A phenylalanine just ahead of a triple-glycine tail is the landmark of this site on ThiS, a thiamine biosynthesis protein from Cloacibacillus sp. An23. The binder is an antibody Fv, numbered sequentially along each chain. All structures here are models, and the effects on binding are estimates that no experiment has checked.

Target: MRNLKIVLNGEAFDCPDGTTLLGLIRLRGLAPERVAAEAGGAIVRRSDFGSFVLSPGERVELVHFVGGG

Starting design: VH: QVQLQQSGPGLVKPSQTLSLTCGISGDSVSKSRVAWNWLRQSPSRGLEWLGRTYLLLQWFNDYAVSMKSRITINPDTSRNQFSLQLNSVTPEDTAVYYCARTTDSDENNEIKQPIVWGRGTLVTVSS VL: QSVLTQPPSASGTPGQRVTISCSGSSSDIDPDSINWYQQVPGKPPKLLIYYNNKRPSGVSDRFSGSKSGTSASLAISGLQSEDEADYYCEALDAKKGSVVFGGGTKLTVL

Folding the sequences together gives this model.
């Protein structure tokens, strides 16, 4: 059924149609508060992760820093 | 291999701007998916994370909510360093300031590289 | 104000097991991603444990972390004199969007 194809950190990634940035971060097993994201050509603030719906072919950069904040 | 060298004045007068610099050897401030952090530690307030700068496709800054109105952290790619500016300081800003390098976790959410810390710089805010 | 509570001190003798607790004082603290740091006096902190129970490469398996309800613990088994240090927990305050450190525990090896 519906697959959304995106580019996550430079590699092809399949997720369900309608997936948000928050949903993607959780699919990756990450704490959203420790993640930074760039999607749609711009920084996405953490407060907007849940309302940012991914588009087909979306280029998403996620980074997850542990320690030191 | 990676080392951080802190510099900046150890004494700052109240209401002035605290400015520190962290030089980087063995890595580039522009390295993608690496965060360049500032923290501080004092007896009264303990250990506090202040903020960081990092590069994905674009430069990001994250600042602690309590510091947002006063803090700026900037990379300097030409000198391979990053800086801290904290405006309108008071004696409560007296602390040892640390810079620190953190890296992205891997595909299994595991840390591949240790956190690298500067040696710390005592900054005293006093008349 | 610290929202993470640690005992101010702990002690043990060589070979013993010591635990240090860390508990949130607010429902806004996310207990699922607790980190632990060791700080030898005069040196910067060192990451010992992340995400409650994971150890970075190079950290002895004498150090372990666990979570029970709203509380986290660092355990040090086979206590050694070089374990004498300050220990800090760190958690996310999801409401403020920032990290919070505990007040620290001074471990003395008798």
């Amino acid at each position: 059924m519906r697959n959304l194809k995106i580019v996550l950190n430079g590699e092809a990634f399949d997720c369900p149609d309608g997936t948000t940035l928050l949903g993607l971060i959780r699919l990756r097993g990450l704490a959203p508060e420790r993640v930074a994201a760039e999607a749609g050509g711009a920084i996405v603030r953490r407060s907007d992760f849940g309302s940012f719906v991914l588009s087909p072919g979306e280029r998403v950069e996620l980074v997850h820093f542990v320690g030191g904040g | 291999q990676v080392q951080l060298q802190q510099s900046g004045p150890g004494l700052v007068k109240p209401s002035q701007t605290l400015s520190l610099t962290c030089g980087i050897s063995g890595d580039s401030v522009s390295k993608s998916r690496v965060a360049w952090n500032w923290l501080r530690q004092s007896p009264s307030r303990g250990l506090e994370w202040l903020g960081r700068t990092y590069l994905l496709l674009q430069w990001f800054n994250d600042y602690a909510v309590s510091m947002k109105s006063r803090i700026t952290i900037n990379p300097d790619t030409s000198r391979n360093q990053f800086s801290l500016q904290l405006n309108s300081v008071t004696p409560e800003d007296t602390a040892v300031y640390y810079c620190a390098r953190t890296t992205d976790s891997d595909e299994n959410n595991e840390i591949k590289q240790p956190i690298v810390w500067g040696r710390g710089t005592l900054v005293t805010v006093s008349s | 104000q610290s929202v993470l509570t640690q005992p101010p001190s702990a002690s043990g003798t060589p070979g013993q097991r010591v635990t240090i607790s860390c508990s949130g004082s607010s429902s806004d603290i996310d207990p699922d991603s607790i980190n632990w740091y060791q700080q030898v006096p005069g040196k910067p902190p060192k990451l010992l444990i992340y995400y409650n129970n994971k150890r970075p490469s190079g950290v002895s398996d004498r150090f372990s972390g666990s979570k029970s309800g709203t509380s986290a613990s660092l355990a040090i088994s086979g206590l050694q004199s070089e374990d004498e240090a300050d220990y800090y927990c760190e958690a996310l305050d999801a409401k403020k969007g920032s990290v919070v450190f505990g007040g620290g525990t001074k471990l003395t090896v008798l």

At the start, heavy-chain A35, R52 and Y54 surround that phenylalanine, target F65, while the glycine tail, G67 to G69, reaches between the antibody's two domains. CDR-H2 covers the target strands around E38 and E61, CDR-H3 runs alongside target H64, and the light chain meets target E33 and R34. Each round is compared with the baseline, the best design so far.

## Round 1

Heavy-chain L56Y and light-chain L92Y together lower predicted affinity. The heavy-chain tyrosine spreads across target A36, A37, E38 and I43, but neighboring heavy-chain L57 loses its backbone hydrogen bond to E38. The light-chain tyrosine keeps target E33 and lets go of R34. The larger rings may displace their neighbors, offsetting the added surface.

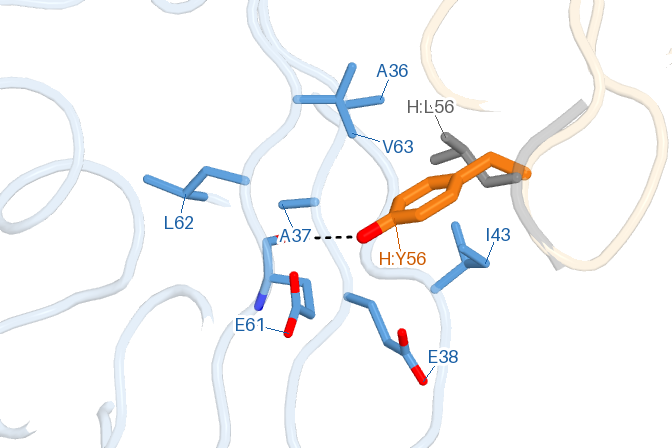
Heavy-chain L56Y near target A36, E38 and I43, with the old side chain overlaid in gray, the new one in orange and target residues in blue. Throughout, dashed lines are the polar contacts of just the one model drawn; the text follows the consensus of the predictions, so the two can differ.

## Round 2

Heavy-chain T103V/D104S/E107I with light-chain A94K is a better predicted binder. Heavy-chain V103 makes a backbone-to-backbone hydrogen bond with target V66. Heavy-chain S104 keeps the aspartate's bond to the target H64 backbone and adds packing against F65. Heavy-chain I107 settles on target L8 and F13, where the glutamate only grazed R28, while light-chain K94 stays peripheral.

Removing charge beside nonpolar surface plausibly helps, though no mutation is tested alone. All four enter the baseline.

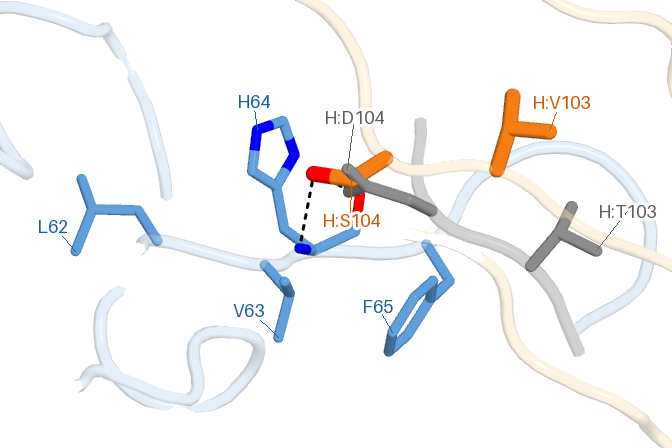
Heavy-chain D104S and T103V beside target V63, H64 and F65.

## Round 3

The combination of heavy-chain A35L/F60W/S104G and light-chain L92F comes out behind in the prediction. Heavy-chain W60 gains a hydrogen bond to target E38, and heavy-chain L35 still meets F65. However, heavy-chain G104 loses the serine's packing and its bond to target H64, and light-chain F92 shifts from target R34 to E33. Glycine may leave this stretch of CDR-H3 underfilled and too flexible.

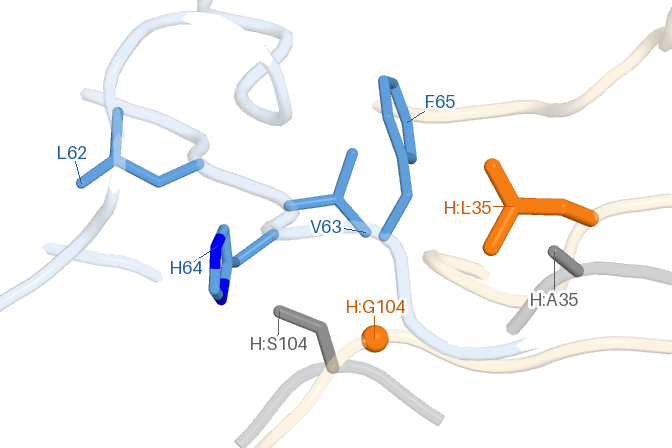
Heavy-chain S104G and A35L with target V63, H64 and F65.

## Round 4

With heavy-chain R33G/L56S/S105N/D106E, predicted affinity is much lower. The model cannot place this variant reliably, so only the old contacts are informative. Heavy-chain R33 supplied a salt bridge to target E61, and heavy-chain L56 covered the patch around A36 and I43. Shrinking both could remove much of the support on that side, though the CDR-H3 mutations may contribute.

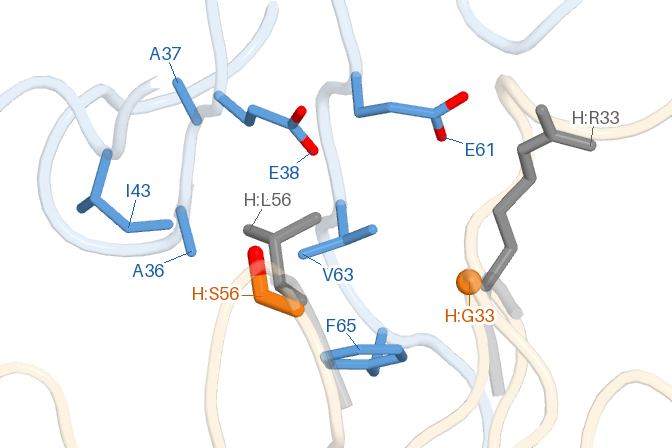
Heavy-chain L56S and R33G laid onto the earlier pose, near target A36, I43 and E61.

## Round 5

Heavy-chain L56N/L57Y plus light-chain E90Y/A91E is predicted to bind far more weakly. Again no dependable pose emerges. The replaced heavy-chain leucines both lay against target E38 and I43, and light-chain E90 paired with target R34. Disturbing a nonpolar patch and a charge pair at once is a plausible cause.

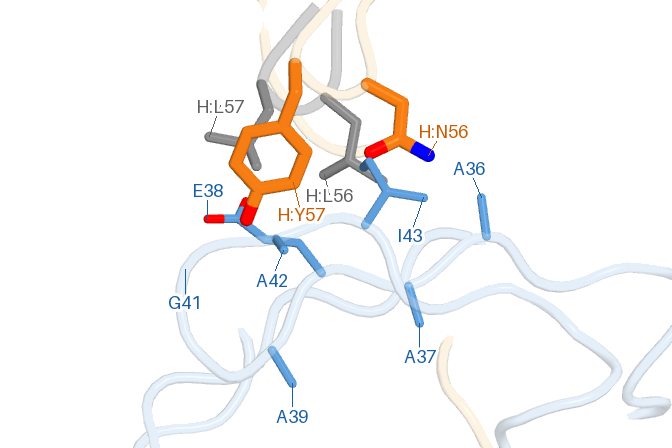
Heavy-chain L57Y and L56N superimposed on the earlier pose, beside target E38, A42 and I43.

## Round 6

Heavy-chain R52I/S104H/I107E and light-chain L92K make a much poorer predicted binder. Heavy-chain I52 cannot hydrogen bond to the target G69 backbone as the arginine did, and both it and heavy-chain H104 lose contact with F65. Heavy-chain E107 abandons target L8 and F13. Light-chain K92 bonds to the target E33 backbone but brings positive charge near R46, probably adding repulsion to the lost packing.

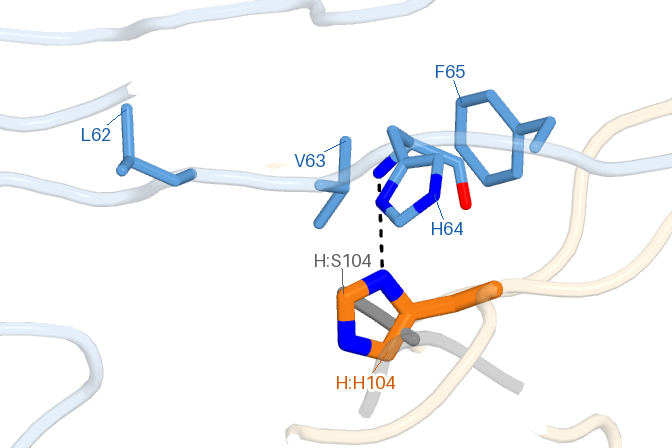
Heavy-chain S104H next to target V63, H64 and F65.

## Round 7

Pairing heavy-chain I107L with light-chain Y50D lowers predicted affinity sharply. The leucine still reaches target L8, exchanges F13 for L62 and adds a backbone hydrogen bond to R28. The aspartate hardly reaches target V66, which the tyrosine packed against. Putting a short, charged group beside that valine looks the likelier cost, though the two mutations are not separated.

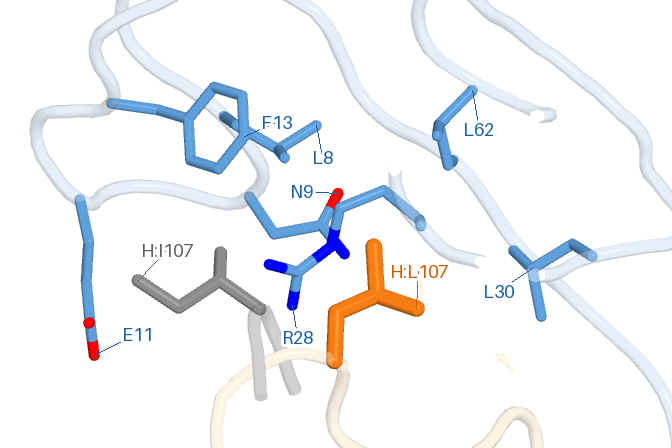
Heavy-chain I107L among target L8, F13, R28 and L62.

## Round 8

Heavy-chain R33H/L57T/F60L with light-chain V99I leaves predicted affinity about the same, and the baseline stands. Heavy-chain H33 replaces the salt bridge to target E61 with a hydrogen bond and packs against N9 and V63. Heavy-chain T57 retains only target E38, while heavy-chain L60 and light-chain I99 keep I43 and G69, respectively. These positions seem to have some latitude, unless gains and losses are cancelling.

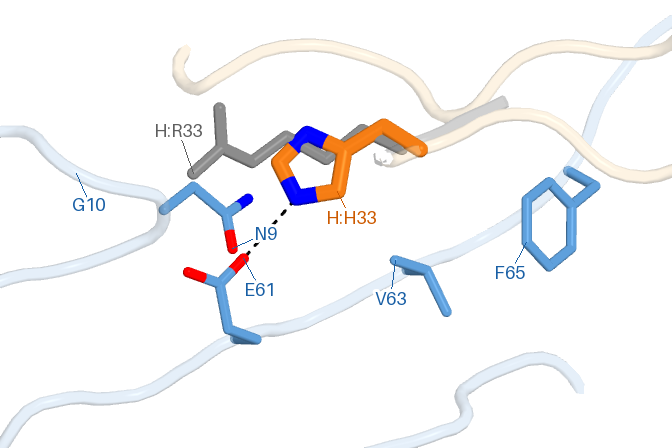
Heavy-chain R33H facing target N9, E61 and V63.

## Round 9

The prediction puts heavy-chain L56I/S104M behind the baseline. Where the leucine spanned target A36, A37, E38, I43 and E61, isoleucine touches only I43. Methionine preserves packing on target V63 and F65 but loses the bond to the H64 backbone. Both mutations are nonpolar, so shape may matter here as much as hydrophobicity: isoleucine branches closer to the backbone than leucine does.

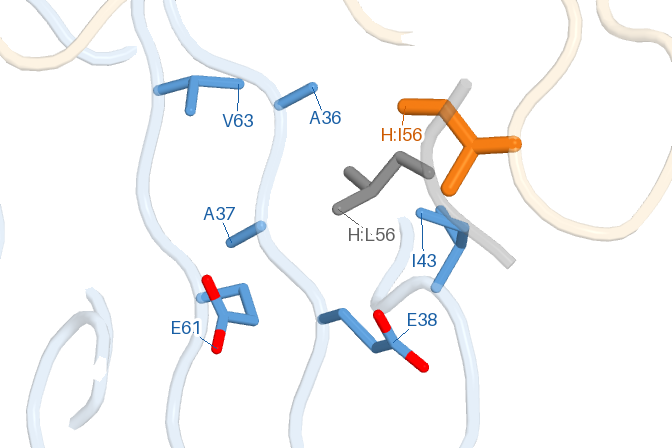
Heavy-chain L56I beside target A36, E38, I43 and E61.

## Round 10

Predicted binding is much weaker for heavy-chain L57I/D106L/I107V with light-chain K94E. Heavy-chain L106 finds new packing around target L30 and L62, but heavy-chain V107 has no consistent partner, and heavy-chain I57 loses target A42 and I43. Light-chain E94 puts a negative charge near target E33. Lost packing and repulsion together probably outweigh the new leucine's contribution.

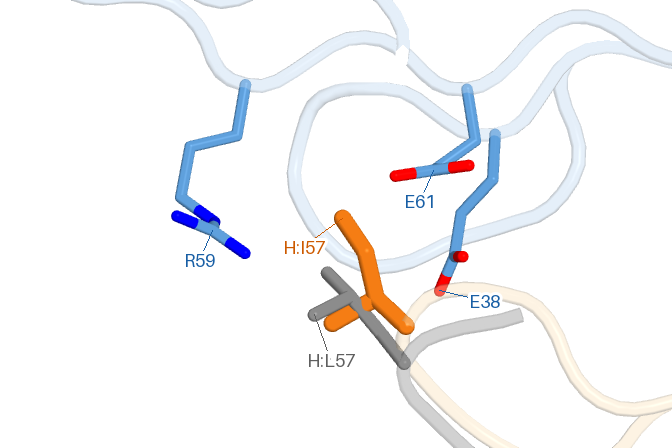
Heavy-chain L57I near target E38, R59 and E61, with the old binder overlaid on the new pose.

## Round 11

Heavy-chain S104D/I107E/N109Y combined with light-chain S33D gives lower predicted affinity. Light-chain D33 forms a salt bridge with target R34, and heavy-chain Y109 packs against target R28 and L30 while giving up the bond to the R28 side chain. Meanwhile, the restored CDR-H3 acids lose contact with target F65, L8 and F13, consistent with that surface preferring uncharged partners.

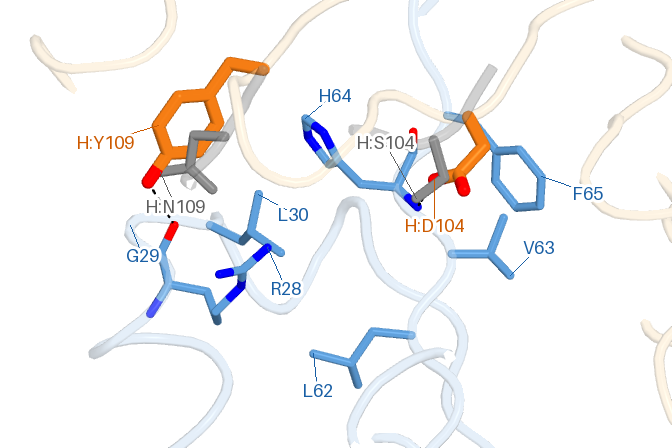
Heavy-chain S104D and N109Y with target R28, L30, H64 and F65.

## Round 12

Light-chain D30R/Y50P is a poorer predicted binder. The arginine finds no lasting target contact, and the proline only brushes target V66. Across the tail, heavy-chain V103 loses its backbone bond to V66, and heavy-chain T102 loses packing there. This suggests that the framework tyrosine helps hold the target's tail against CDR-H3.

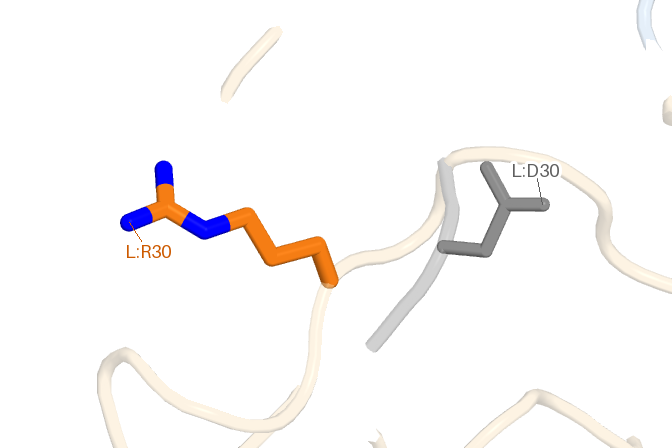
Light-chain D30R with the old binder overlaid on the new pose and no target residue near enough to draw.

## Round 13

Heavy-chain T102I/S104D/S105D/I107E is predicted to bind more weakly. Heavy-chain D105 adds a backbone bond to target H64, but heavy-chain I102 no longer reaches G68. The acids at heavy-chain 104 and 107 again forfeit target F65, L8 and F13. Their return in another setting strengthens the inference that at least one is unfavorable.

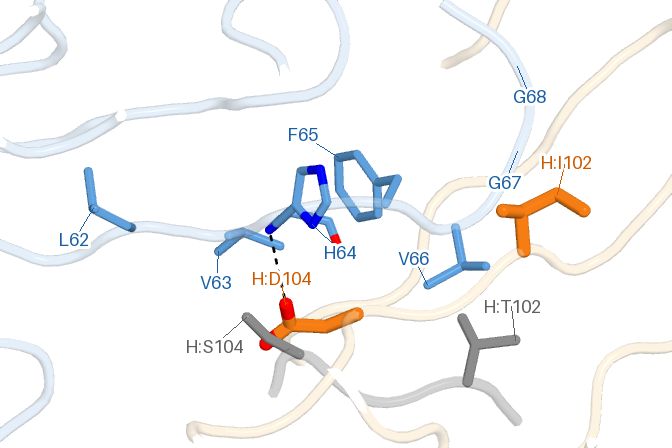
Heavy-chain S104D and T102I along target V63 to G68.

## Round 14

Heavy-chain R33K/Y54I/S104G and light-chain Y50K fall far behind in the prediction. Heavy-chain K33 preserves the salt bridge to target E61, but heavy-chain I54 loses A36 and heavy-chain G104 makes little contact. Although light-chain K50 still touches target V66, heavy-chain V103 loses its bond there and heavy-chain T102 comes away from the glycines. A looser hold on the tail may explain part of the drop.

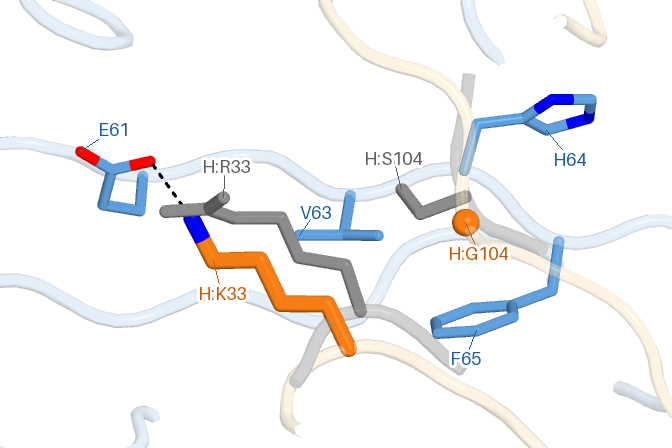
Heavy-chain R33K and S104G near target E61, V63 and F65, with the old binder laid onto the new pose.

## Round 15

For heavy-chain A35W/L56I with light-chain S33D/Y51M, predicted affinity is far lower. Heavy-chain W35 adds target V63, and light-chain D33 again pairs with R34. Against that, heavy-chain I56 trades the leucine's broad footprint for target V63 alone, and light-chain M51 loses the tyrosine's hydrogen bond to H64 and packing on V66. Tryptophan may also be too bulky for an alanine's place beside target F65.

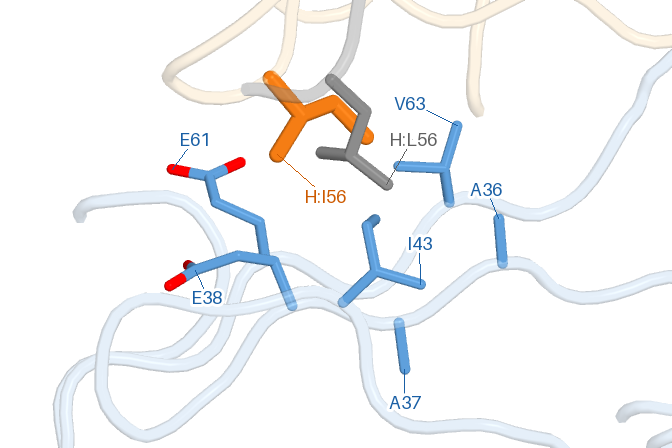
Heavy-chain L56I with target A36, I43 and V63.

## Round 16

Heavy-chain D106E plus light-chain V99D comes out behind in the prediction. Each gains a salt bridge, the glutamate with target R28 and the aspartate with target R34. Yet the backbone bond from heavy-chain 106 to R28 disappears, and heavy-chain T102 loses its packing along target V66 to G68. The new charge pairs may come at the expense of the tail's fit.

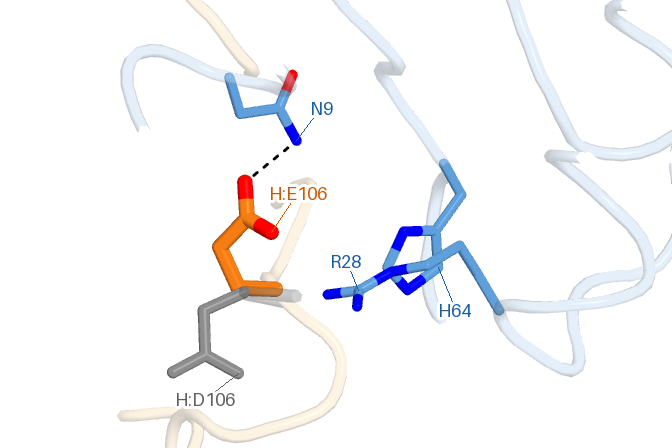
Heavy-chain D106E near target N9, R28 and H64.

## Round 17

Heavy-chain S105A with light-chain V99E is predicted to bind more tightly, and both mutations are kept. Alanine gives up the serine's hydrogen bond to target H64. The glutamate retains packing on target G69 and forms a salt bridge with R34, while light-chain E90 loses its own bridge to that arginine.

This time heavy-chain T102 stays on the tail, perhaps because glutamate reaches target R34 more easily than aspartate does. The accompanying mutations differ, however, and an exchanged salt bridge does not fully explain the gain.

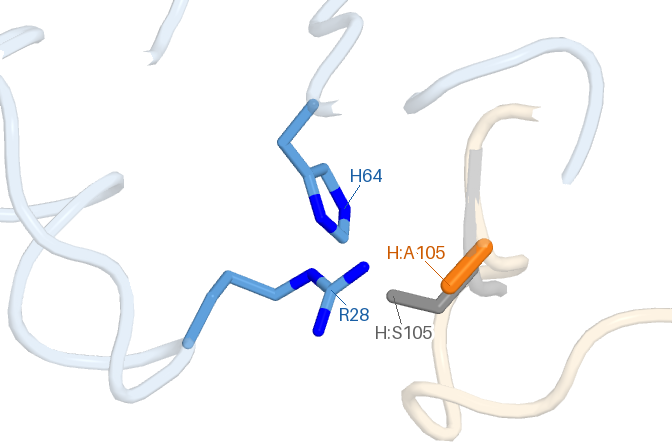
Heavy-chain S105A beside target R28 and H64.

## The resulting design

The best design carries heavy-chain T103V/D104S/S105A/E107I and light-chain A94K/V99E. Its predicted affinity is much higher than the starting design's, and its interface is modeled with confidence.

Final design: VH: QVQLQQSGPGLVKPSQTLSLTCGISGDSVSKSRVAWNWLRQSPSRGLEWLGRTYLLLQWFNDYAVSMKSRITINPDTSRNQFSLQLNSVTPEDTAVYYCARTVSADINNEIKQPIVWGRGTLVTVSS VL: QSVLTQPPSASGTPGQRVTISCSGSSSDIDPDSINWYQQVPGKPPKLLIYYNNKRPSGVSDRFSGSKSGTSASLAISGLQSEDEADYYCEALDKKKGSEVFGGGTKLTVL

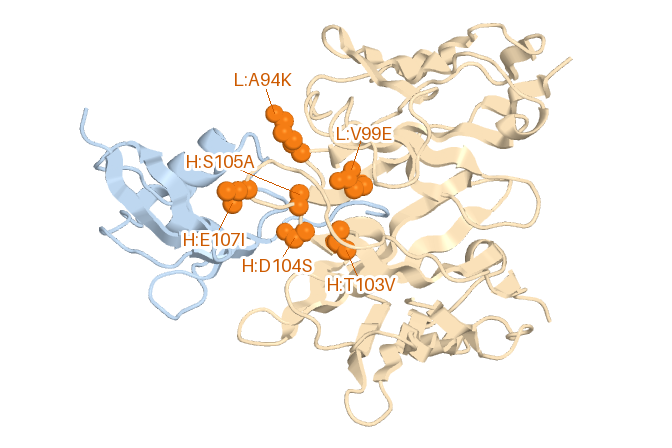
The whole final complex, with the target in pale blue, the binder in pale orange and side chains that differ from the start as orange spheres.

## What this target wants

The predictions favor a close hold on the target's last strand and tail, V63 to G69, although grouped mutations make each positional preference an inference. Heavy-chain A35, R52 and Y54 enclose target F65, heavy-chain T102 and V103 follow the tail, and light-chain Y50 and Y51 set aromatic rings against target V66. Every variant replacing light-chain Y50 is a poorer predicted binder.

In CDR-H3, the models favor a small, uncharged serine at 104, accept alanine at 105, and favor isoleucine at 107 against target L8. In CDR-H2, they favor leucine at 56 over the patch around target A36 and I43, with more latitude at 57 and 60. At the edges, heavy-chain 33 suits a polar partner for target E61, either arginine or histidine, and light-chain 99 suits a glutamate reaching target R34.

The predictions argue against acids at heavy-chain 104 and 107, glycine at 104, and like charges near target E33 or R46. Extra bulk or a new salt bridge appears to offer little when it costs the existing packing and backbone hydrogen bonds.